# Fitting a helical minibinder to MntR

An oily patch bordered by charges poses two problems: a binder must cover the nonpolar side chains closely enough to exclude water, and it must offer partners to the polar groups around them. This site on MntR, a bacterial transcriptional regulator, presented such a surface, with aromatic and aliphatic residues flanked by aspartate, glutamate and arginine.

Target sequence: MPESESREMYLKSIYEIADGEEPVAVSLLAKRMGISPVSAAEMVKRLEAGKLIIHTPYKGVVLTDTGRHRALIVVRRQRLWERFLADSLDIPWSQVYDISCRLEHATDAAVTEALAVFLKNPTICPHGHPIPDANGNLEIPPAFPLNEISCEVEVEIIRIDQPELILCEYLEERGLLPGTRLKVVDEAPYNGPFSVEIAGKEITLGREISGRILVHPIK

Starting binder, 64 residues: QEAEDFSERLLAILEEILRDRRDSDRSREALRRFFSHPREGSDSAAVEEFWRLWEERYRRRRRR

Modelled complex:
Amino acid sequence: MPESESREMYLKSIYEIADGEEPVAVSLLAKRMGISPVSAAEMVKRLEAGKLIIHTPYKGVVLTDTGRHRALIVVRRQRLWERFLADSLDIPWSQVYDISCRLEHATDAAVTEALAVFLKNPTICPHGHPIPDANGNLEIPPAFPLNEISCEVEVEIIRIDQPELILCEYLEERGLLPGTRLKVVDEAPYNGPFSVEIAGKEITLGREISGRILVHPIK
Amino acid sequence: QEAEDFSERLLAILEEILRDRRDSDRSREALRRFFSHPREGSDSAAVEEFWRLWEERYRRRRRR
Repeated sequence: MPESESREMYLKSIYEIADGEEPVAVSLLAKRMGISPVSAAEMVKRLEAGKLIIHTPYKGVVLTDTGRHRALIVVRRQRLWERFLADSLDIPWSQVYDISCRLEHATDAAVTEALAVFLKNPTICPHGHPIPDANGNLEIPPAFPLNEISCEVEVEIIRIDQPELILCEYLEERGLLPGTRLKVVDEAPYNGPFSVEIAGKEITLGREISGRILVHPIK
Repeated sequence: QEAEDFSERLLAILEEILRDRRDSDRSREALRRFFSHPREGSDSAAVEEFWRLWEERYRRRRRR
């Protein structure tokens, strides 16, 4: 695997895992990427030497401004490919994320910008995430986990967090896609499951799955 | 060579994606339109190289 491609994978993964400015644990990064802790630690040293991250032992890593910028360039490639795969090649919604992650490393700036022009400068990917602009700038619209929404509040699904294949197949089968309107109608005790209503039909969701569905109140 | 290698990796991934699709001719036509269209502000050398390789592979697969 080329060194630049490996670096891109790490920076994107750190960006995707990060929650605000909190450090990303190196063990979590290794687990998410399916690599050994030794390999992750070695790359973290190289990324820090390149001033792409700041590593605080026993806490984890934070992207520098330069590291974040480079991560967002990779994210732009990936999300434009998602749009192309879904819209132009009719690849199923549930599959485009995994495929686009392979394409992002085979794409340079020229192909990336040709995609953007061809697609008429899309701003949102199929899973509801904003597409960074050509300079790596990104504005994230507010959205909240469905499992934090009170009963009787009507919401719209904005985006799906970590839209891996298994999750997206489950959501697609139930019509739980970005743009869908629903209402929380019941919440079982002891962190039990949610019931939501979509077009008069009741669907029960677990708390982990409902936490990955990011929504906004309609009012 | 680096541009050529980049284009070949991209081609290989796209051909793998299309191998198992029922309507591969429609998908290939969409790709043909994308990679044959001139683009303002893009690096046309890389796009032209990808199209050249794609045309060669697509033409071979359509022959009897």

Every structure here was computed rather than measured, as was each mutation's effect on binding. Each mutant was made from the baseline, the best design so far, and compared with it.

## A45P

Ala45, in the binder's third helix, had no lasting contact with MntR. The A45P mutant's predicted binding was weaker than the baseline's, so it was dropped. It could not be placed reliably on the target, possibly because proline, lacking a backbone NH, disturbed the helix.

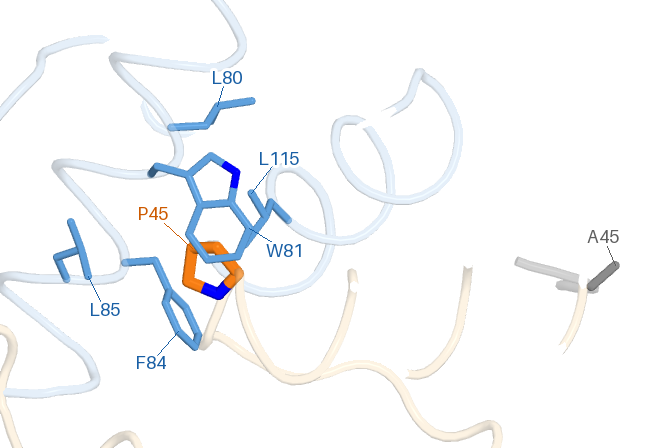
A45P laid onto the earlier pose, with the old side chain gray, the new one orange, and target residues including Trp81 and Phe84 blue. Throughout, dashed lines are the polar contacts of just the one model drawn; the description keeps to bonds found in a majority of the models.

## F34M

Binder Phe34, in helix 2, nestled among the target's Phe84, Ala114, Leu115 and Phe118. With F34M, predicted affinity worsened, and the baseline stayed. No dependable binding mode emerged; flexible methionine may suit this aromatic pocket less well than a flat, rigid ring.

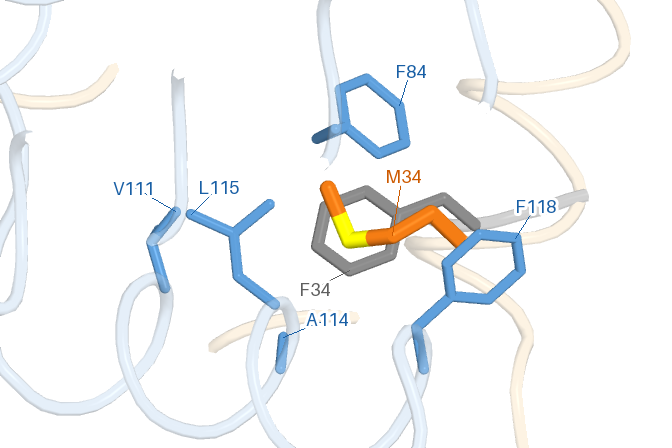
F34M among target Phe84, Ala114, Leu115 and Phe118.

## E16I+R26K+D43Q

Binder Glu16 and Arg26 formed salt bridges with target Arg102 and Asp90, respectively, while loop residue Asp43 touched target Ala110. With E16I+R26K+D43Q in place, the binder was predicted to underperform the baseline and was set aside. Its placement was uncertain. Isoleucine cannot form a salt bridge, but that loss was not tested separately.

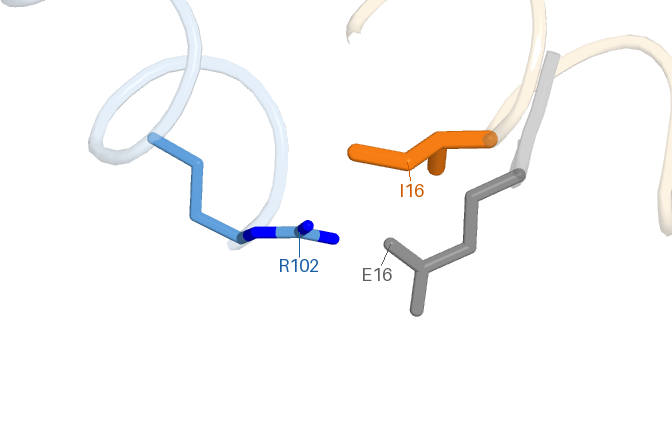
E16I laid onto the earlier pose beside target Arg102.

## I17V+A46S

Binder Ile17, in helix 1, lay against target Ile91 and Ile99, and Ala46, in helix 3, grazed target Asp108. All told, the I17V+A46S mutant was predicted to bind more strongly, and it became the baseline. Val17 kept both partners, and Ser46 hydrogen-bonded to Asp108. Binder Leu14 also gained target Trp81, while binder Phe6 lost target Thr107. The new hydrogen bond plausibly helped, though neither mutation was isolated.

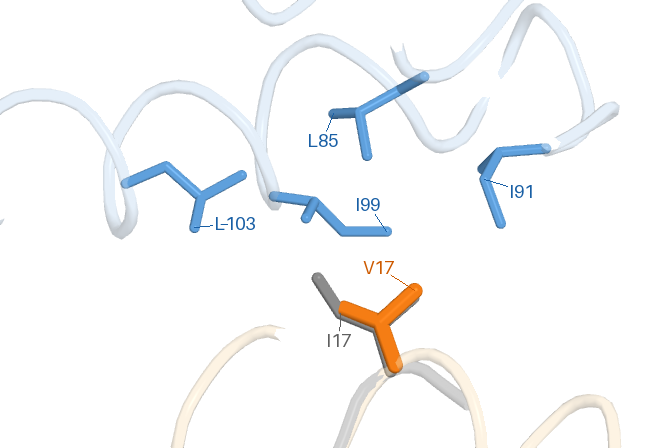
I17V with target Leu85, Ile91, Ile99 and Leu103.

## V17Y+L31W+R39V

Binder Val17 touched target Ile91 and Ile99; in helix 2, Leu31 met target Phe84 and Leu89, and Arg39 met target Ala114. Computed binding of V17Y+L31W+R39V was far weaker than that of the baseline, which was kept. No convincing complex formed, perhaps because the large rings crowded spaces that had fitted aliphatic side chains.

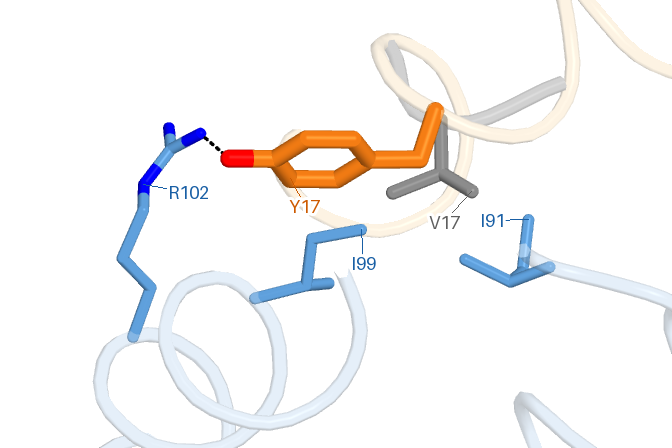
V17Y near target Ile91, Ile99 and Arg102.

## H37F

His37, in the binder's second helix, had no steady partner. After H37F, predicted affinity was about the same, so histidine stayed. Phe37 reached target Val117 and Phe118, a reminder that added contacts need not improve a design.

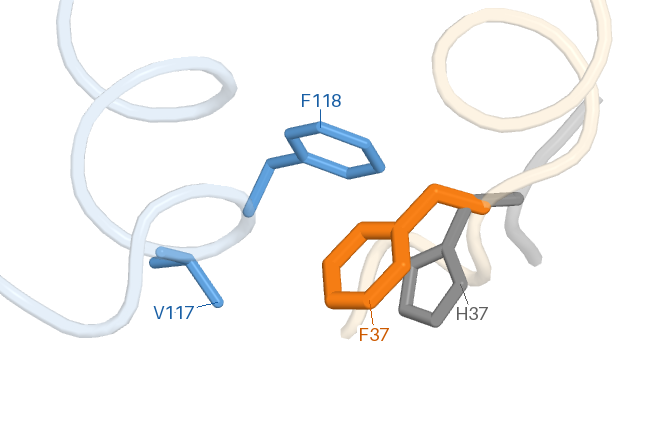
H37F beside target Val117 and Phe118.

## L10F+F34V

Binder Leu10, in helix 1, rested on target Trp81, and binder Phe34 occupied the pocket around target Phe84 and Phe118. Carrying L10F+F34V, the binder was predicted to fall far below the baseline and was discarded. Its position was unresolved. Added bulk at one site and a cavity at the other could each have contributed.

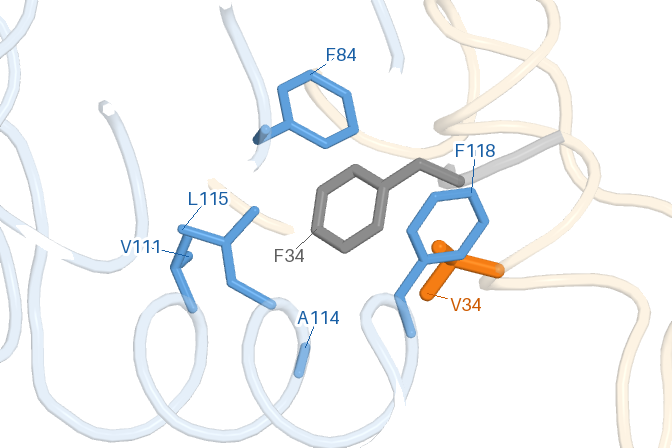
F34V laid onto the earlier pose among target Phe84, Leu115 and Phe118.

## E16D+S27Q+D43P

Binder Glu16 paired with target Arg102, and Asp43 touched target Ala110. Ser27, in helix 2, leaned on target Leu89 and hydrogen-bonded to its backbone. Overall, E16D+S27Q+D43P was predicted to bind more strongly and was carried forward.

Asp16 and Gln27 preserved their predecessors' interactions, while Pro43 made no steady contact. Binder Arg21 exchanged a hydrogen bond with the target's Asp90 backbone for one with its Gln95, and binder Val17 and Ala30 lost target Ile91 and Ser88, respectively. Proline may have stiffened its loop, but the contacts alone did not explain the gain.

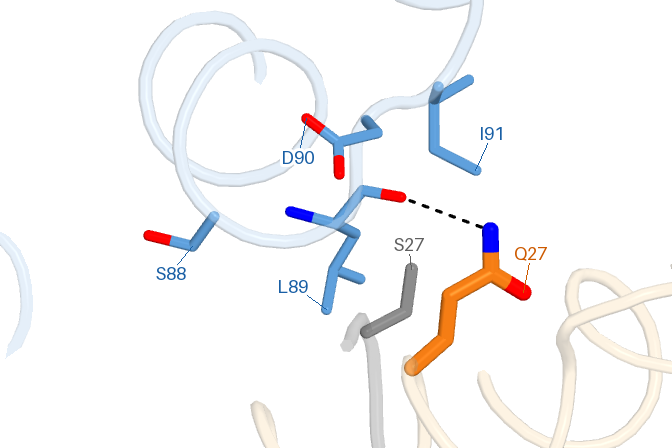
S27Q with target Ser88, Leu89, Asp90 and Ile91.

## I13V+L14F+R21E

In binder helix 1, Ile13 touched target Arg102 and Leu103, and Leu14 touched target Trp81 and Leu103. Loop residue Arg21 met target Ile91 and Gln95. Modelled binding of I13V+L14F+R21E was much weaker, leaving the baseline unchanged. With no trustworthy structure, crowding by Phe14 and the charge reversal at position 21 remained only possible causes.

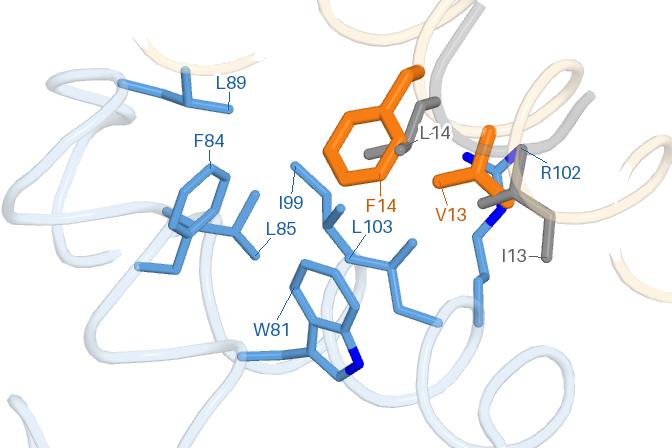
L14F and I13V near target Trp81, Arg102 and Leu103.

## S44A

Ser44, in a binder loop, only brushed target Ala110. With S44A, predicted affinity declined, and serine was retained. Ala44 brushed the same residue, but binder Leu14 lost target Trp81. Serine may have supported a loop shape that helped seat the helices.

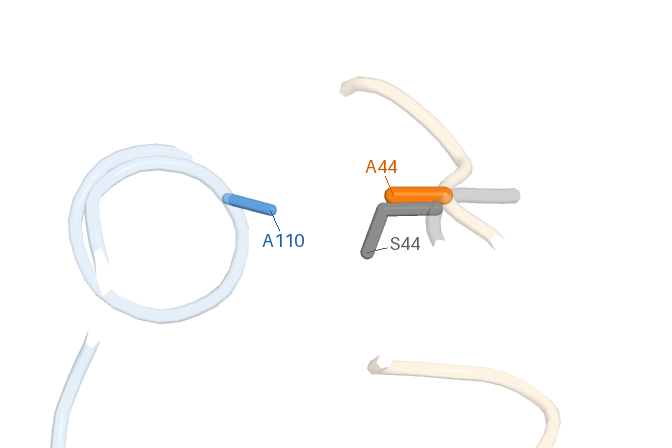
S44A beside target Ala110.

## L14F+Q27N+L31Y

Binder Leu14 contacted target Trp81 and Leu103, Gln27 bonded to the target's Leu89 backbone, and Leu31 covered target Phe84 and Leu89. With L14F+Q27N+L31Y, the binder was expected to trail the baseline by a wide margin and was rejected. It found no clear seat, again suggesting that aromatic rings fitted these leucine sites poorly.

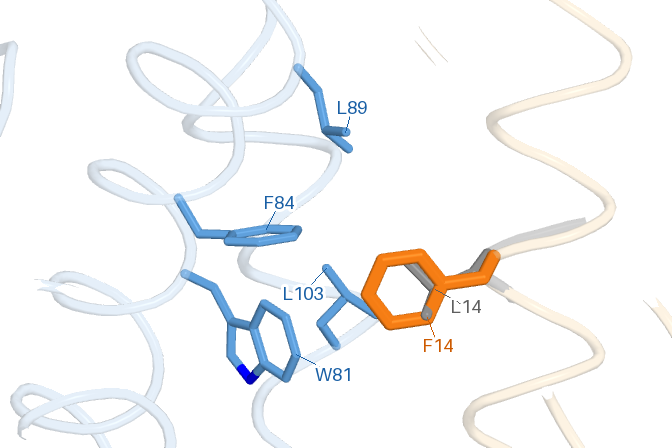
L14F among target Trp81, Phe84, Leu89 and Leu103.

## R9I+R26G+R33A

Binder Arg9, in helix 1, formed a salt bridge with target Glu5, bonded to the target's His105 backbone and touched its Ala106. In helix 2, Arg26 paired with target Asp90 and Arg33 skimmed target Phe118. Altogether, R9I+R26G+R33A was predicted to bind far more weakly and was not kept. Its orientation was unclear. Lost salt bridges and a helix-loosening glycine were both plausible causes.

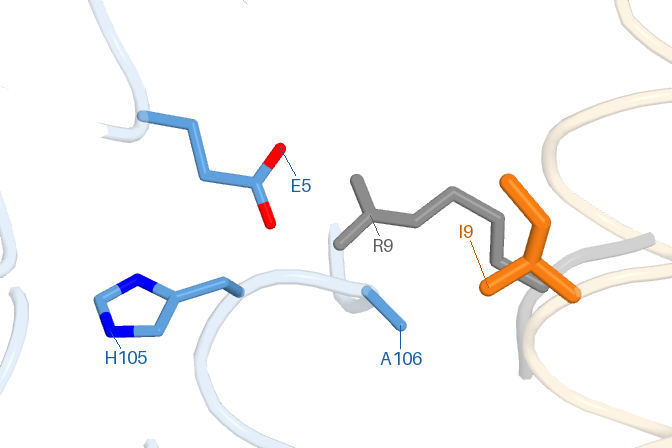
R9I with target Glu5, His105 and Ala106.

## F6V+L31H

Binder Phe6, in helix 1, lay across target Ala106, Thr107 and Asp108, while Leu31 met target Phe84 and Leu89. Predicted binding of F6V+L31H was far weaker than that of the baseline, which stood. The complex was poorly defined. Valine probably covered less surface, and polar histidine may have been costly to bury.

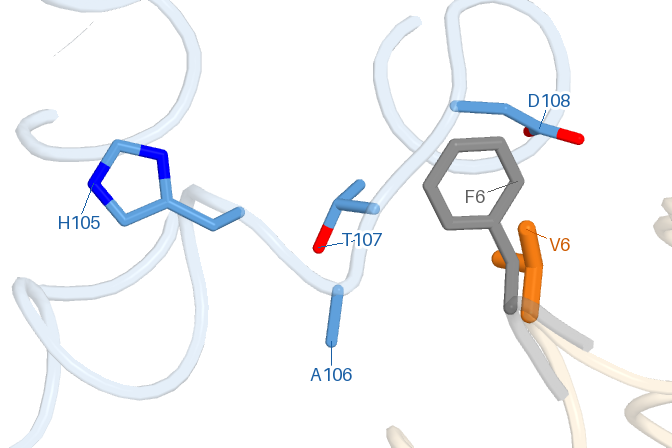
F6V beside target Ala106, Thr107 and Asp108.

## R21Y+R26A+F34M

Binder Arg21 engaged target Ile91 and Gln95, Arg26 paired with target Asp90, and Phe34 filled the target's aromatic pocket. For R21Y+R26A+F34M, computed affinity fell sharply, and the mutant was dropped. Tyr21 bonded to Gln95 and touched target Ile99, and Met34 kept the pocket contacts. Ala26 lost the salt bridge, and binder Arg9 lost target Ala106. Since F34M had already fared worse alone, methionine likely contributed despite touching the same neighbours.

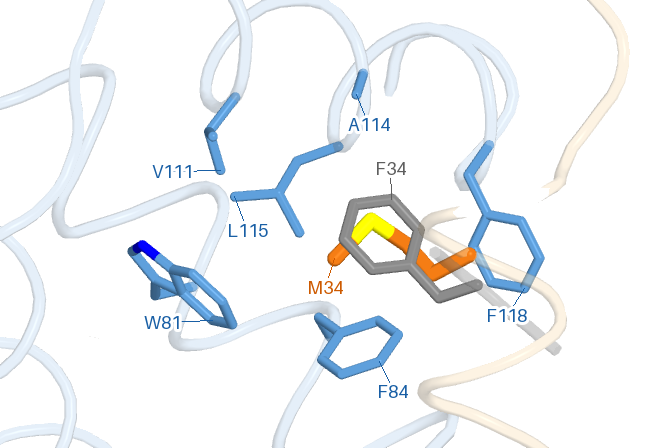
F34M surrounded by target Phe84, Ala114, Leu115 and Phe118.

## I13V+R21Q+H37L

Binder Ile13 touched target Arg102 and Leu103, Arg21 engaged target Ile91 and Gln95, and His37 by now rested on target Phe118. With I13V+R21Q+H37L in place, the binder was predicted to underperform, so the baseline remained. Each replacement kept the same partners, leaving the decline unexplained by contacts.

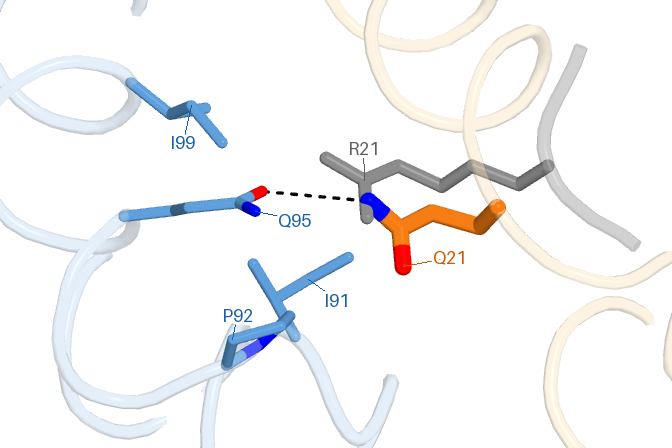
R21Q near target Ile91, Pro92, Gln95 and Ile99.

## E8R+H37F+P38A

Binder Glu8, in helix 1, and Pro38, in helix 2, had no steady partners, while His37 touched target Phe118. All told, E8R+H37F+P38A was predicted to bind far more strongly and became the baseline. Phe37 covered target Val117 and Phe118, Ala38 grazed target Ala114, and Arg8 made no lasting contact.

H37F alone had been neutral in an earlier baseline, so the ring was unlikely to be the whole explanation. Removing proline may have regularized helix 2 and seated Phe37 better, and the charge change at position 8 could also have mattered.

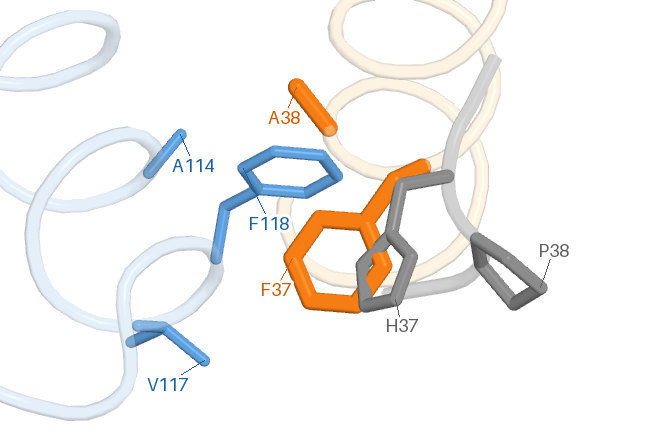
H37F and P38A with target Ala114, Val117 and Phe118.

## R9E+I13E+S44G

Binder Arg9 engaged target Glu5, His105 and Ala106, Ile13 touched target Arg102 and Leu103, and Ser44 brushed target Ala110. Modelled binding of R9E+I13E+S44G was far weaker than the baseline's, and the mutant was discarded. No reliable arrangement emerged. Glu9 may have repelled target Glu5, while Glu13 would have put a charge against nonpolar Leu103.

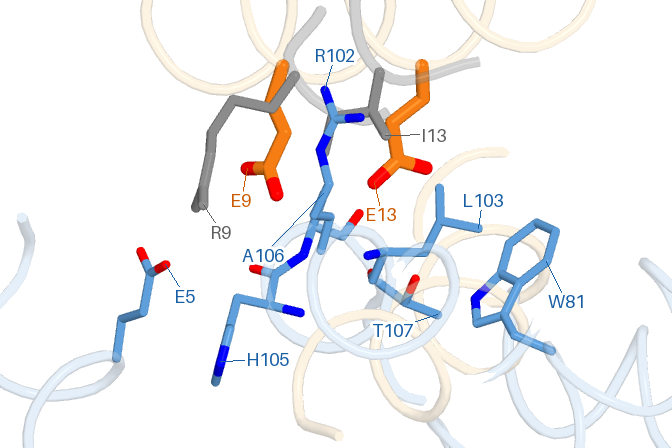
I13E and R9E laid onto the earlier pose near target Glu5, Arg102 and Leu103.

## F50A

Phe50, in the binder's third helix, made no persistent target contact. With F50A, predicted affinity improved, and the mutation was kept. Ala50 also stayed off the target, but binder Val47 gained target Ala110, while binder Leu10 lost target Ala106. Removing the ring may have let helix 3 settle closer.

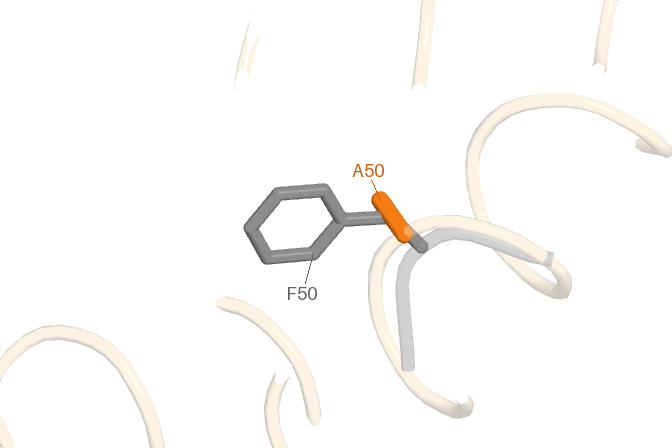
F50A, with no target residue close enough to draw.

## The resulting design

The best design combined I17V+A46S, E16D+S27Q+D43P, E8R+H37F+P38A and F50A. It was predicted to bind far better than the start, through a confidently modelled interface.

Final sequence: QEAEDFSRRLLAILEDVLRDRRDSDRQREALRRFFSFAREGSPSASVEEAWRLWEERYRRRRRR

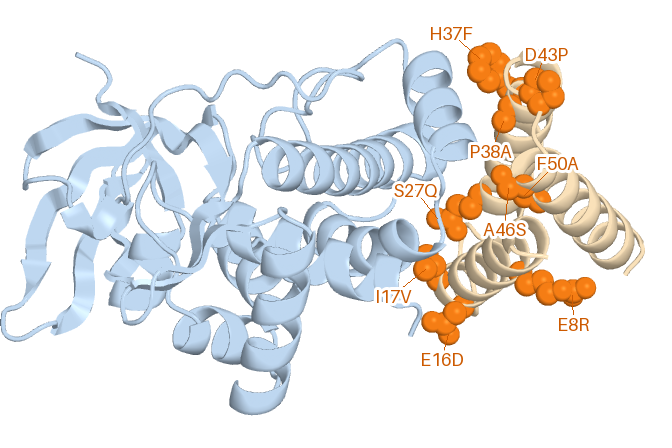
The final complex, with MntR pale blue, the binder pale orange, and side chains that differ from the start as orange spheres.

## What MntR wanted from a binder

The predictions favored an aliphatic centre: binder Leu10, Ile13, Leu14, Val17 and Leu31 against target Trp81, Phe84, Leu89, Ile99 and Leu103. Binder rings flanked it, with Phe6 on target Ala106, Phe34 in the pocket around target Phe84 and Phe118, and Phe37 on target Val117 and Phe118.

At the rim, favored designs offered complementary polar groups: binder Arg9 for target Glu5, an acid at position 16 for target Arg102, and hydrogen bonds from binder Arg21, Gln27 and Ser46 to the target's Gln95, Leu89 backbone and Asp108. They also kept Ser44 and had alanine at positions 38 and 50, with binder Val47 reaching target Ala110 and Val111.

Single mutations argued against Met34, Ala44 and Pro45 in the binder. Combined mutations, where blame was less certain, argued against aromatic or charged residues in the aliphatic centre, shrinking Phe6 or Ile13, and replacing Arg9, Arg21 or Arg26.